# Design review: a minibinder for a PaaI family thioesterase

The starting design was a helical minibinder of 92 residues, modelled against a bacterial PaaI family thioesterase. Nothing here was measured: every structure and every effect on binding is a prediction.

Target sequence: MSLRPLPLPDRGLDSLFGYSELLHGDGEMRARIPVRPDLLQPFGLVHGGLYAAVAETLASIGTYMGVHERGMQAMGLSNSTSFLRPILHGHVNAHARVFHRGASTWLWDVEIRDDDDKLCAVTRMTIAVRPPRS

Starting binder sequence: SEERAKERIRRALAELNGSPNAERIDESVLEEIAREARKRGFDPERVTPREVLELAKLAVLEHPKDKAFSAWFAMNFPEEQQEVLEARRRAR

Co-folded model of the target and the binder:
């Protein structure tokens, strides 16, 4: 199954990442972000917080697209990101896949790779599926 | 024209977002809002920011299977997203 483009966000934190690509499918998301000086931590590596933030976005939006027709929202519950290898240049390439779609929780694995397809970060993301706030 | 409609909607969304990122707004978003405006008897070349927000919300409500537009709306208008979700729960 092929992934389809998702319109890029126009406001909020995600609008500052500079996504060059944001793709969605059934239980699957991909994102691509060109590395820029604004994304670097003080010693010149892509900030680890960017990996965690992107992983959270992919899991949250991926869950939302699966539950919004029932009037449910998706909220981040737990983000466990491990940093394995730095990225200094090129792109941050993220790939999220859901592996559990429960009534109240969805669980995602997100892998982040450089342009050489080397694994640079991994995230286990738990999303709460909840009714809207009153 | 279609280009004038898109430009009007683009400016309206930029105003609602308080953001200089108007050029980044995806063409598919502008097209969907223009289509909704025409469907409902609005002139998409003259819509106000408030009307654009309402038209976007209506497009989400009317087209629940358009997941991409719905996700975009949720990312950009989280307070209005709550109204959409409440409406969907009432309909079920």
């Amino acid at each position: 199954m092929s992934l389809r483009p998702l319109p890029l966000p126009d406001r909020g934190l995600d609008s500052l990442f500079g996504y060059s690509e944001l793709l969605h499918g059934d239980g699957e998301m991909r994102a691509r972000i060109p590395v820029r000086p604004d994304l670097l931590q003080p010693f010149g590596l892509v900030h680890g917080g960017l990996y965690a933030a992107v992983a959270e976005t992919l899991a949250s939006i991926g869950t939302y697209m699966g539950v919004h027709e029932r009037g449910m929202q998706a909220m981040g519950l737990s983000n466990s990101t491990s940093f394995l290898r730095p990225i200094l240049h090129g792109h941050v390439n993220a790939h999220a896949r859901v592996f559990h779609r429960g009534a109240s929780t969805w669980l995602w694995d997100v892998e982040i790779r450089d342009d050489d397809d080397k694994l640079c970060a991994v995230t286990r993301m738990t999303i709460a599926v909840r009714p809207p706030r009153s | 024209s279609e280009e004038r409609a898109k430009e009007r909607i683009r400016r309206a969304l930029a105003e609602l977002n308080g953001s200089p990122n108007a050029e980044r707004i995806d063409e598919s978003v502008l097209e969907e809002i223009a289509r909704e405006a025409r469907k409902r008897g609005f002139d998409p070349e003259r819509v106000t920011p408030r009307e654009v927000l309402e038209l976007a919300k209506l497009a989400v409500l009317e087209h629940p299977k358009d997941k991409a537009f719905s996700a975009w709306f949720a990312m950009n208008f989280p307070e209005e997203q709550q109204e959409v979700l409440e409406a969907r729960r009432r309909a079920r």

Helices 4 and 5 of the binder formed most of the interface. Helix 4 ran from the target's N-terminal loop (P7 to R11) to the target helix bearing I61, Y64 and M65. Helix 5 lay across target Y64, H68 to Q73, and the tail from P131 to R133.

Each mutant was built on the best design so far and compared with it. All mutations are in the binder, and target residues are labelled as such.

## 1. Q82R and L85V

This pair was predicted to reduce binding and was not kept. Q82, on helix 5, had hydrogen-bonded to target Q73 and the R133 backbone, whereas arginine only grazed Q73. Nearby, L85 had nestled among target Y64, H68, G71, M72, Q73 and P132; the shorter valine reached only G71 and P132. Either loss could have mattered.

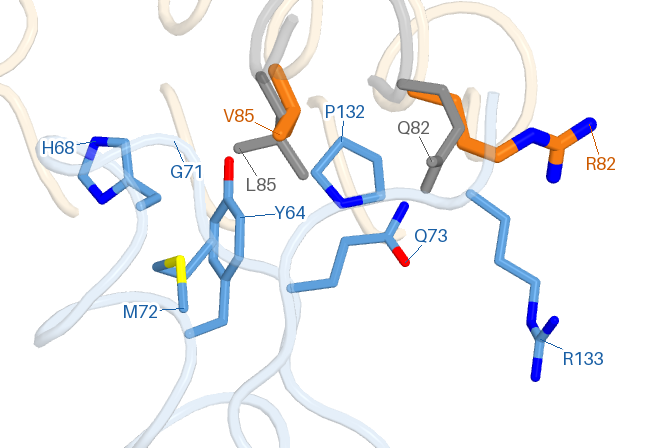
L85V and Q82R near target Y64, H68, Q73, P132 and R133, with old side chains gray, new ones orange and target residues blue. Each close-up shows one of several predicted models, with close polar atoms joined by dashes; the discussion ignores those that don't recur across predictions.

## 2. S70G, N76K and E86D

With these mutations, predicted binding dropped sharply, and the mutant was discarded. No reliable bound structure emerged. N76, on helix 4, had hydrogen-bonded to the backbone of target D10 and R11, a fit that a long lysine might not reproduce. Glycine could also have destabilized that helix, and aspartate shortened a side chain resting on target P132.

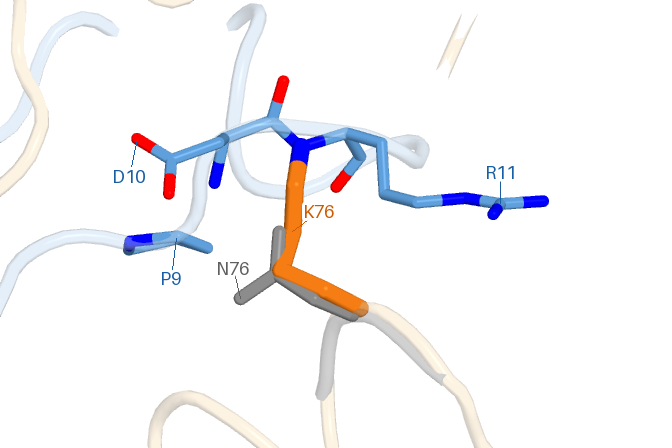
N76K, overlaid on the earlier design's pose, beside target P9, D10 and R11.

## 3. V29K and N76D

This mutant's predicted affinity sank far below the best design so far, so it was set aside. Its placement was uncertain. Aspartate has asparagine's shape but cannot donate hydrogen bonds, and it would bring negative charge near target D10. Lysine, meanwhile, replaced a hydrophobic contact from helix 2 to target P7.

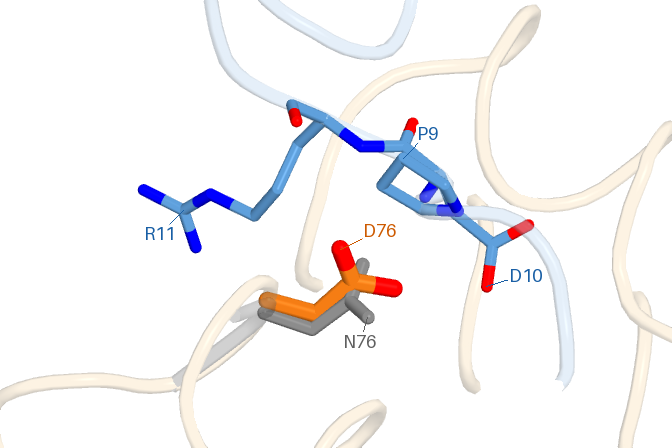
N76D, overlaid on the earlier design's pose, beside target P9, D10 and R11.

## 4. S19Q, A71V and Q82Y

Per the model, these mutations greatly lowered affinity and were dropped. The binder found no convincing position. A71, on helix 4, had sat against target M65, perhaps with no room for valine, and tyrosine removed the hydrogen-bonding amide of Q82. Loop residue S19 had only brushed target D10.

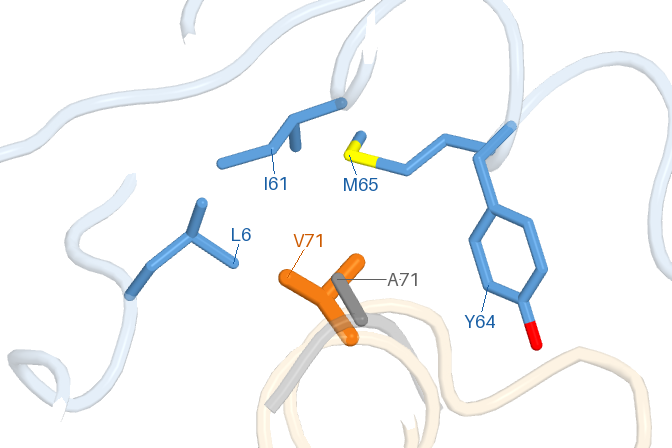
A71V among target L6, I61, Y64 and M65.

## 5. P64S and A71L

The predicted effect was a large loss of binding, and neither mutation was retained. Again no dependable complex formed. Leucine, like valine, may have crowded target M65. Serine may also have loosened the binder loop where the backbone of P64 had bonded to target H68.

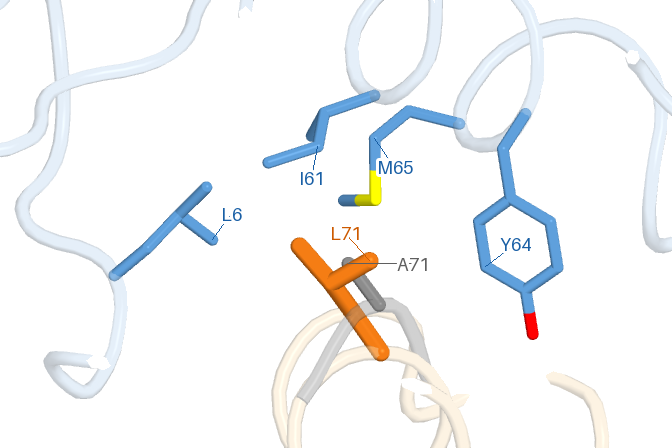
A71L among target L6, I61, Y64 and M65.

## 6. L16F and R24K

Modelled binding fell with this pair, which was not kept. L16, on helix 1, had grazed target R11, and loop residue R24 had grazed target D10 and S15. Neither replacement made a lasting contact. Binder N76 and Q82 also lost some packing, hinting at an indirect effect.

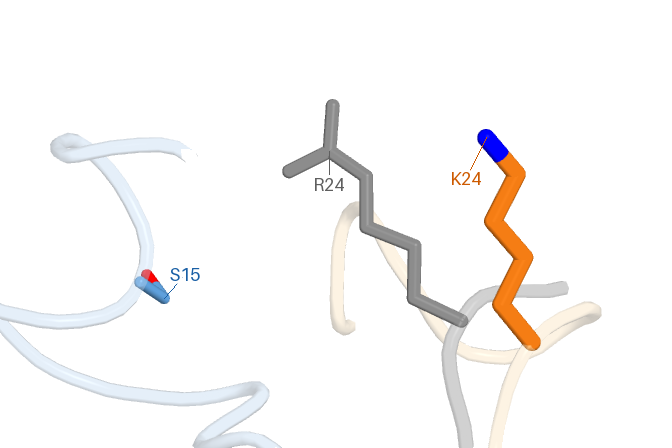
R24K near target S15.

## 7. E86H

Predicted affinity rose with E86H, and this mutant became the best design so far. On helix 5, histidine kept glutamate's packing on target P132 and added a hydrogen bond to the target R133 backbone. Binder Q82 also gained packing against that arginine. The tail's backbone plausibly suited a side chain able to donate a hydrogen bond.

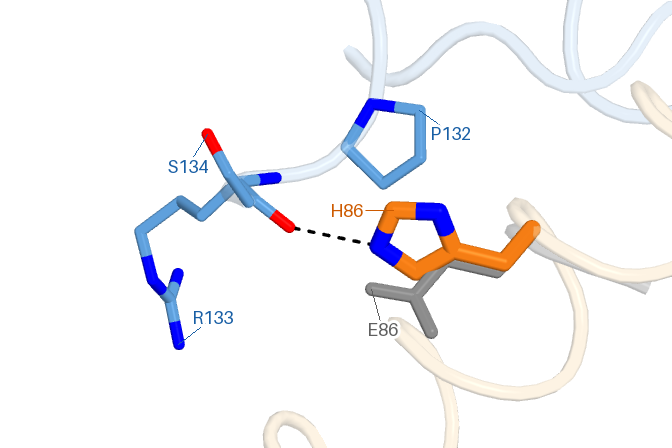
E86H beside target P132, R133 and S134.

## 8. N17G

Per the model, N17G left affinity essentially unchanged, so N17 stayed. On helix 1, side-chain packing against target R11 gave way to a backbone hydrogen bond. Binder L13 and F77 gained contacts with that arginine while N76 lost one, and the exchanges apparently balanced.

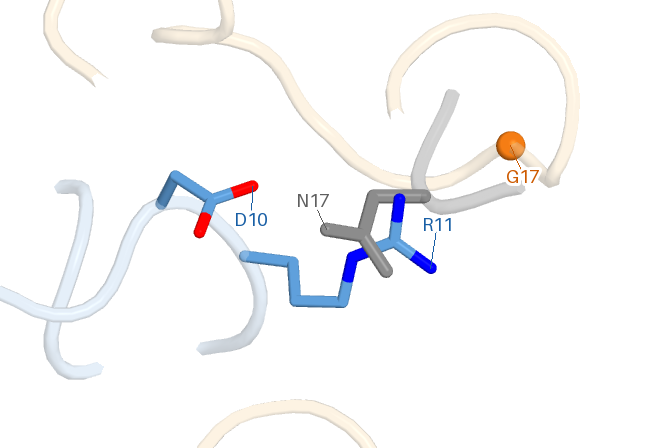
N17G beside target D10 and R11.

## 9. L85I

L85I was predicted to weaken binding severely and was discarded. Isoleucine still touched target G71, Q73 and P132 but lost Y64, H68 and M72, and binder Q82 lost its bond to the tail. Isoleucine matches leucine in size but branches nearer the backbone, as valine does, so the pocket appeared to select for shape.

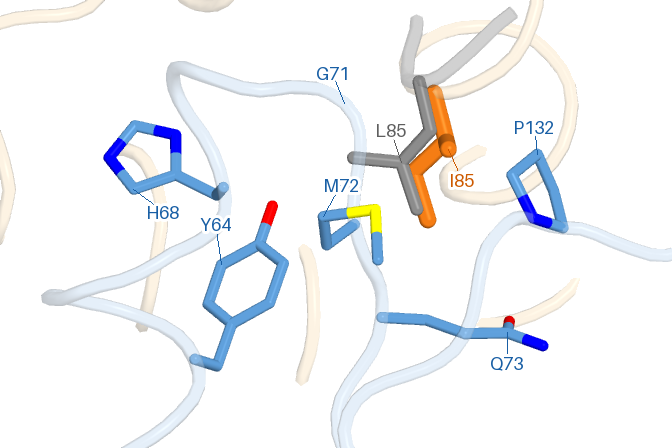
L85I among target Y64, H68, G71, M72, Q73 and P132.

## 10. L85F and R92L

Computed binding dropped steeply with this pair, and it was set aside. Phenylalanine lost leucine's contacts with target H68 and G71, and binder Q82 came away from the tail, suggesting that the ring displaced helix 5. At the binder's C-terminus, leucine packed on target R70 as arginine had.

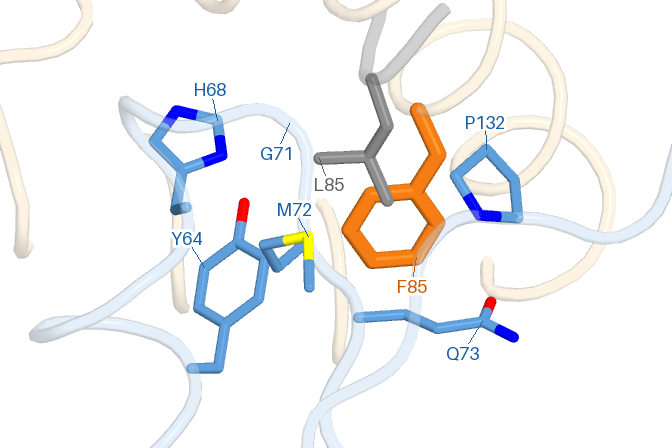
L85F among target Y64, H68, G71, M72, Q73 and P132.

## 11. D26L, K67W and L85Q

Expected affinity fell far below the best design so far, and the mutant was dropped. No trustworthy bound arrangement was found. Glutamine put a polar amide where leucine had packed, which could have been costly. However, the residues touching target P7 (D26) and M65 (K67) had changed too.

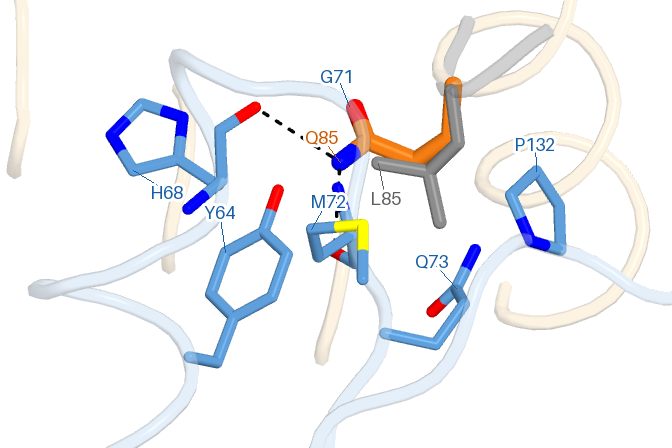
L85Q among target Y64, H68, G71, M72, Q73 and P132.

## 12. R24D, D26M and Q82E

Per the model, this combination cut affinity sharply and was not retained. The binder could not be placed with confidence. Glutamate removed the hydrogen-bond donor at position 82, while the loop mutations put an acid near target D10 and altered the contact with target P7. Their effects could not be separated.

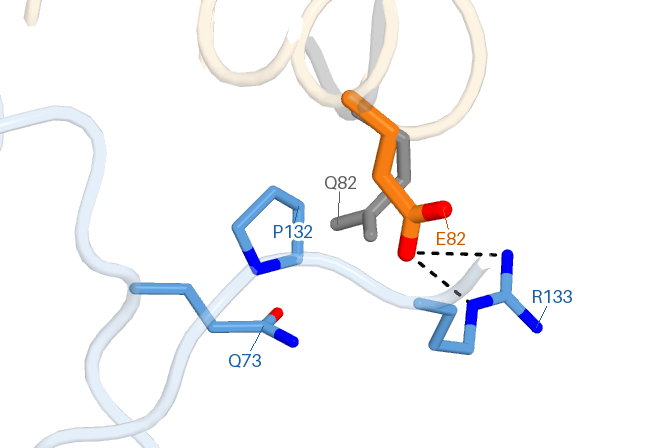
Q82E beside target Q73, P132 and R133.

## 13. M75F and Q82E

These mutations were predicted to reduce binding greatly and were discarded. On helix 4, phenylalanine packed on target P9 and I61 as methionine had. Glutamate stayed against target P132 and R133 but lost the hydrogen bonds to Q73 and the R133 backbone. That made Q82E the likelier cause, although it was not tested alone.

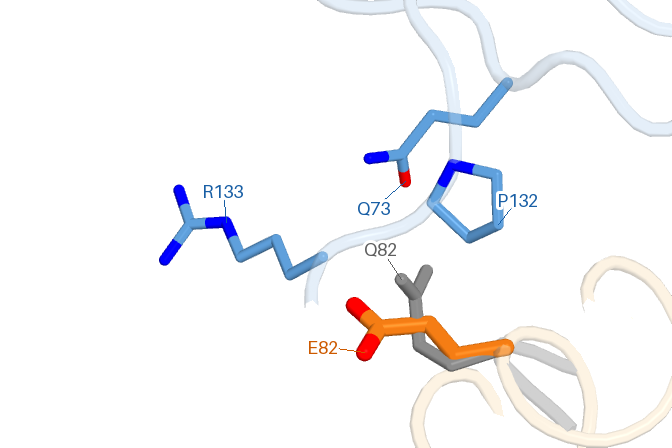
Q82E with target Q73, P132 and R133.

## 14. R50E, H86R and R88F

Predicted binding rose, and all three mutations were carried forward. Arginine at 86, another donor, preserved histidine's contacts with the tail. Further along helix 5, position 88 exchanged packing on target E69 for an aromatic contact with target H68, to which binder S70 now hydrogen-bonded. Position 50, on helix 3, lay outside the interface. No mutation could be credited individually.

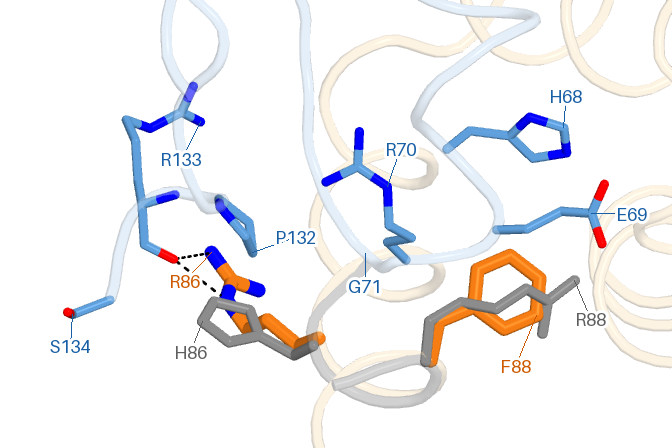
R88F and H86R near target H68, E69, P132 and R133.

## 15. E32K and Q81A

This mutant's modelled affinity exceeded the best design so far, which it replaced. Position 32, on helix 2, made no stable target contact either way. On helix 5, alanine gave up most of glutamine's packing on target Y64, while binder F88 gained contact with target E69. The contacts did not clearly explain the gain.

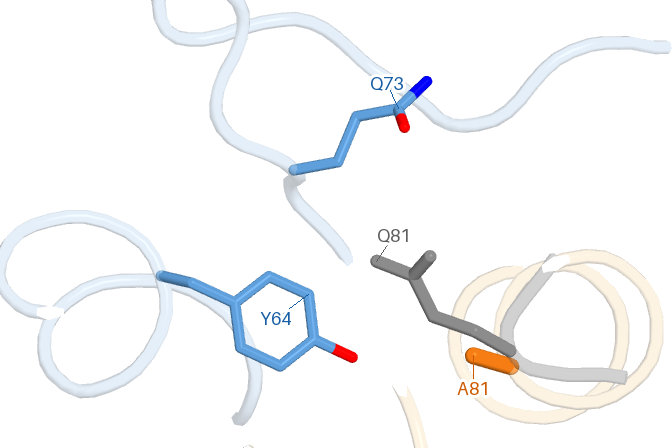
Q81A near target Y64 and Q73.

## 16. N21H and W72Y

Per the model, this pair made no real difference to affinity and was not adopted. On helix 4, tyrosine reproduced tryptophan's packing on target P7 and hydrogen bond to D10, suggesting that either polar aromatic could serve. Loop position 21 lost only faint contacts with target D10 and S15.

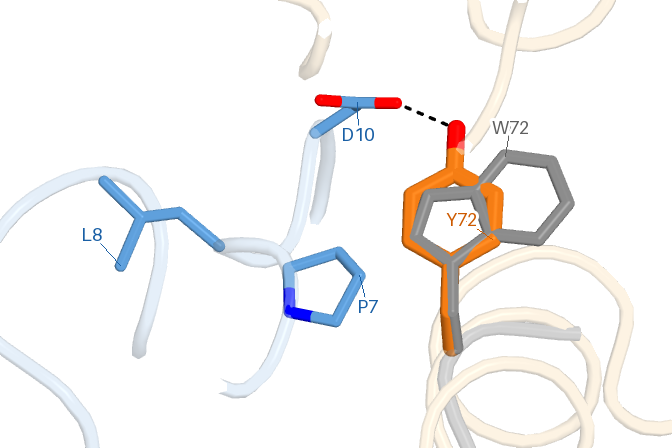
W72Y beside target P7, L8 and D10.

## 17. D26I, Q82T and R86L

The predicted effect was weaker binding, so the mutant was dropped. Isoleucine kept the contact with target P7, but the short threonine lost the hydrogen bonds of Q82. Leucine packed on target P132 and S134, yet its side chain could not bond to the R133 backbone. Losing these polar links plausibly contributed.

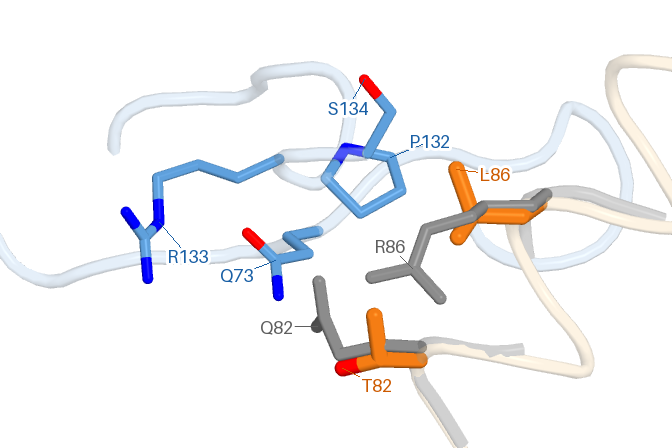
R86L and Q82T beside target Q73, P132, R133 and S134.

## 18. S28A

Computed binding stayed level with S28A, and serine was retained. This helix 2 residue had only skimmed target P7, so losing that touch apparently cost little.

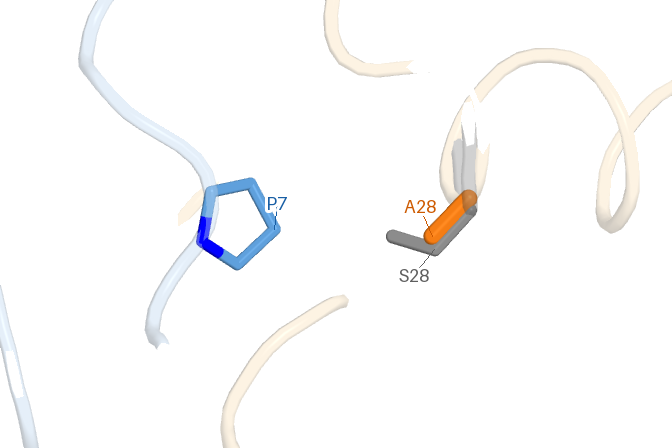
S28A near target P7.

## 19. P64Y and P78Q

Predicted affinity slipped below the best design so far, and the pair was not kept. Tyrosine preserved proline's contacts with target H68 and E69 and added packing and a hydrogen bond at H68. Glutamine, on helix 5, lost a faint contact with target R11. Binder L85 lost its packing on target Y64 and H68, which may have outweighed the gains.

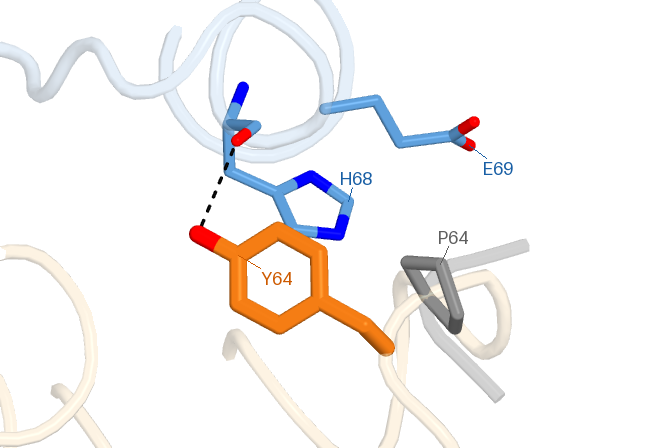
P64Y beside target H68 and E69.

## The final design

Mutant 15 was the best overall, carrying E32K, R50E, Q81A, E86R and R88F. It was predicted to bind far better than the starting design, with a confidently modelled interface that included salt bridges from binder K65 to target E69 and from binder E79 to target R133.

Final binder sequence: SEERAKERIRRALAELNGSPNAERIDESVLEKIAREARKRGFDPERVTPEEVLELAKLAVLEHPKDKAFSAWFAMNFPEEAQEVLRAFRRAR

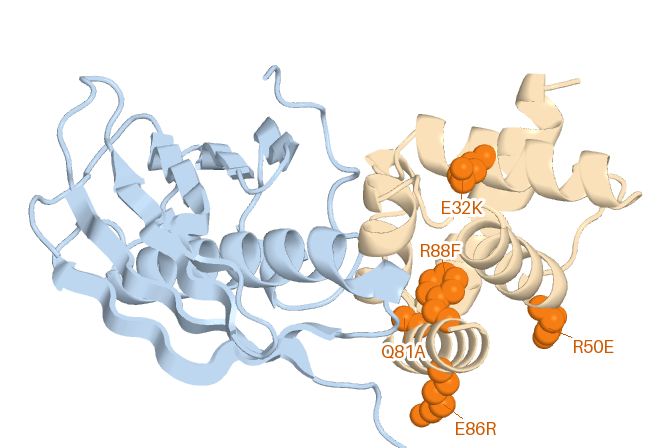
The final complex, with the target pale blue, the binder pale orange and side chains that differ from the start as orange spheres.

## What this target wants

The predictions favored leucine at binder position 85, in the pocket between target Y64, H68 and the tail. Even isoleucine was very costly. Along the tail they favored hydrogen-bond donors: glutamine at 82, and histidine or arginine at 86. Phenylalanine at 88 suited target H68 and E69, though it was never tested alone.

On helix 4, the favored residues were a small alanine at 71 against target M65, tryptophan or tyrosine at 72 for target P7 and D10, methionine at 75 on target P9 and I61, and asparagine at 76 for the target's loop backbone. Binder positions 17 and 28 tolerated smaller residues.

Besides replacing L85, the predictions argued against bulk at 71, charge at 76, and the loss of Q82 or P64. These last warnings rested on combined mutations and were therefore less certain.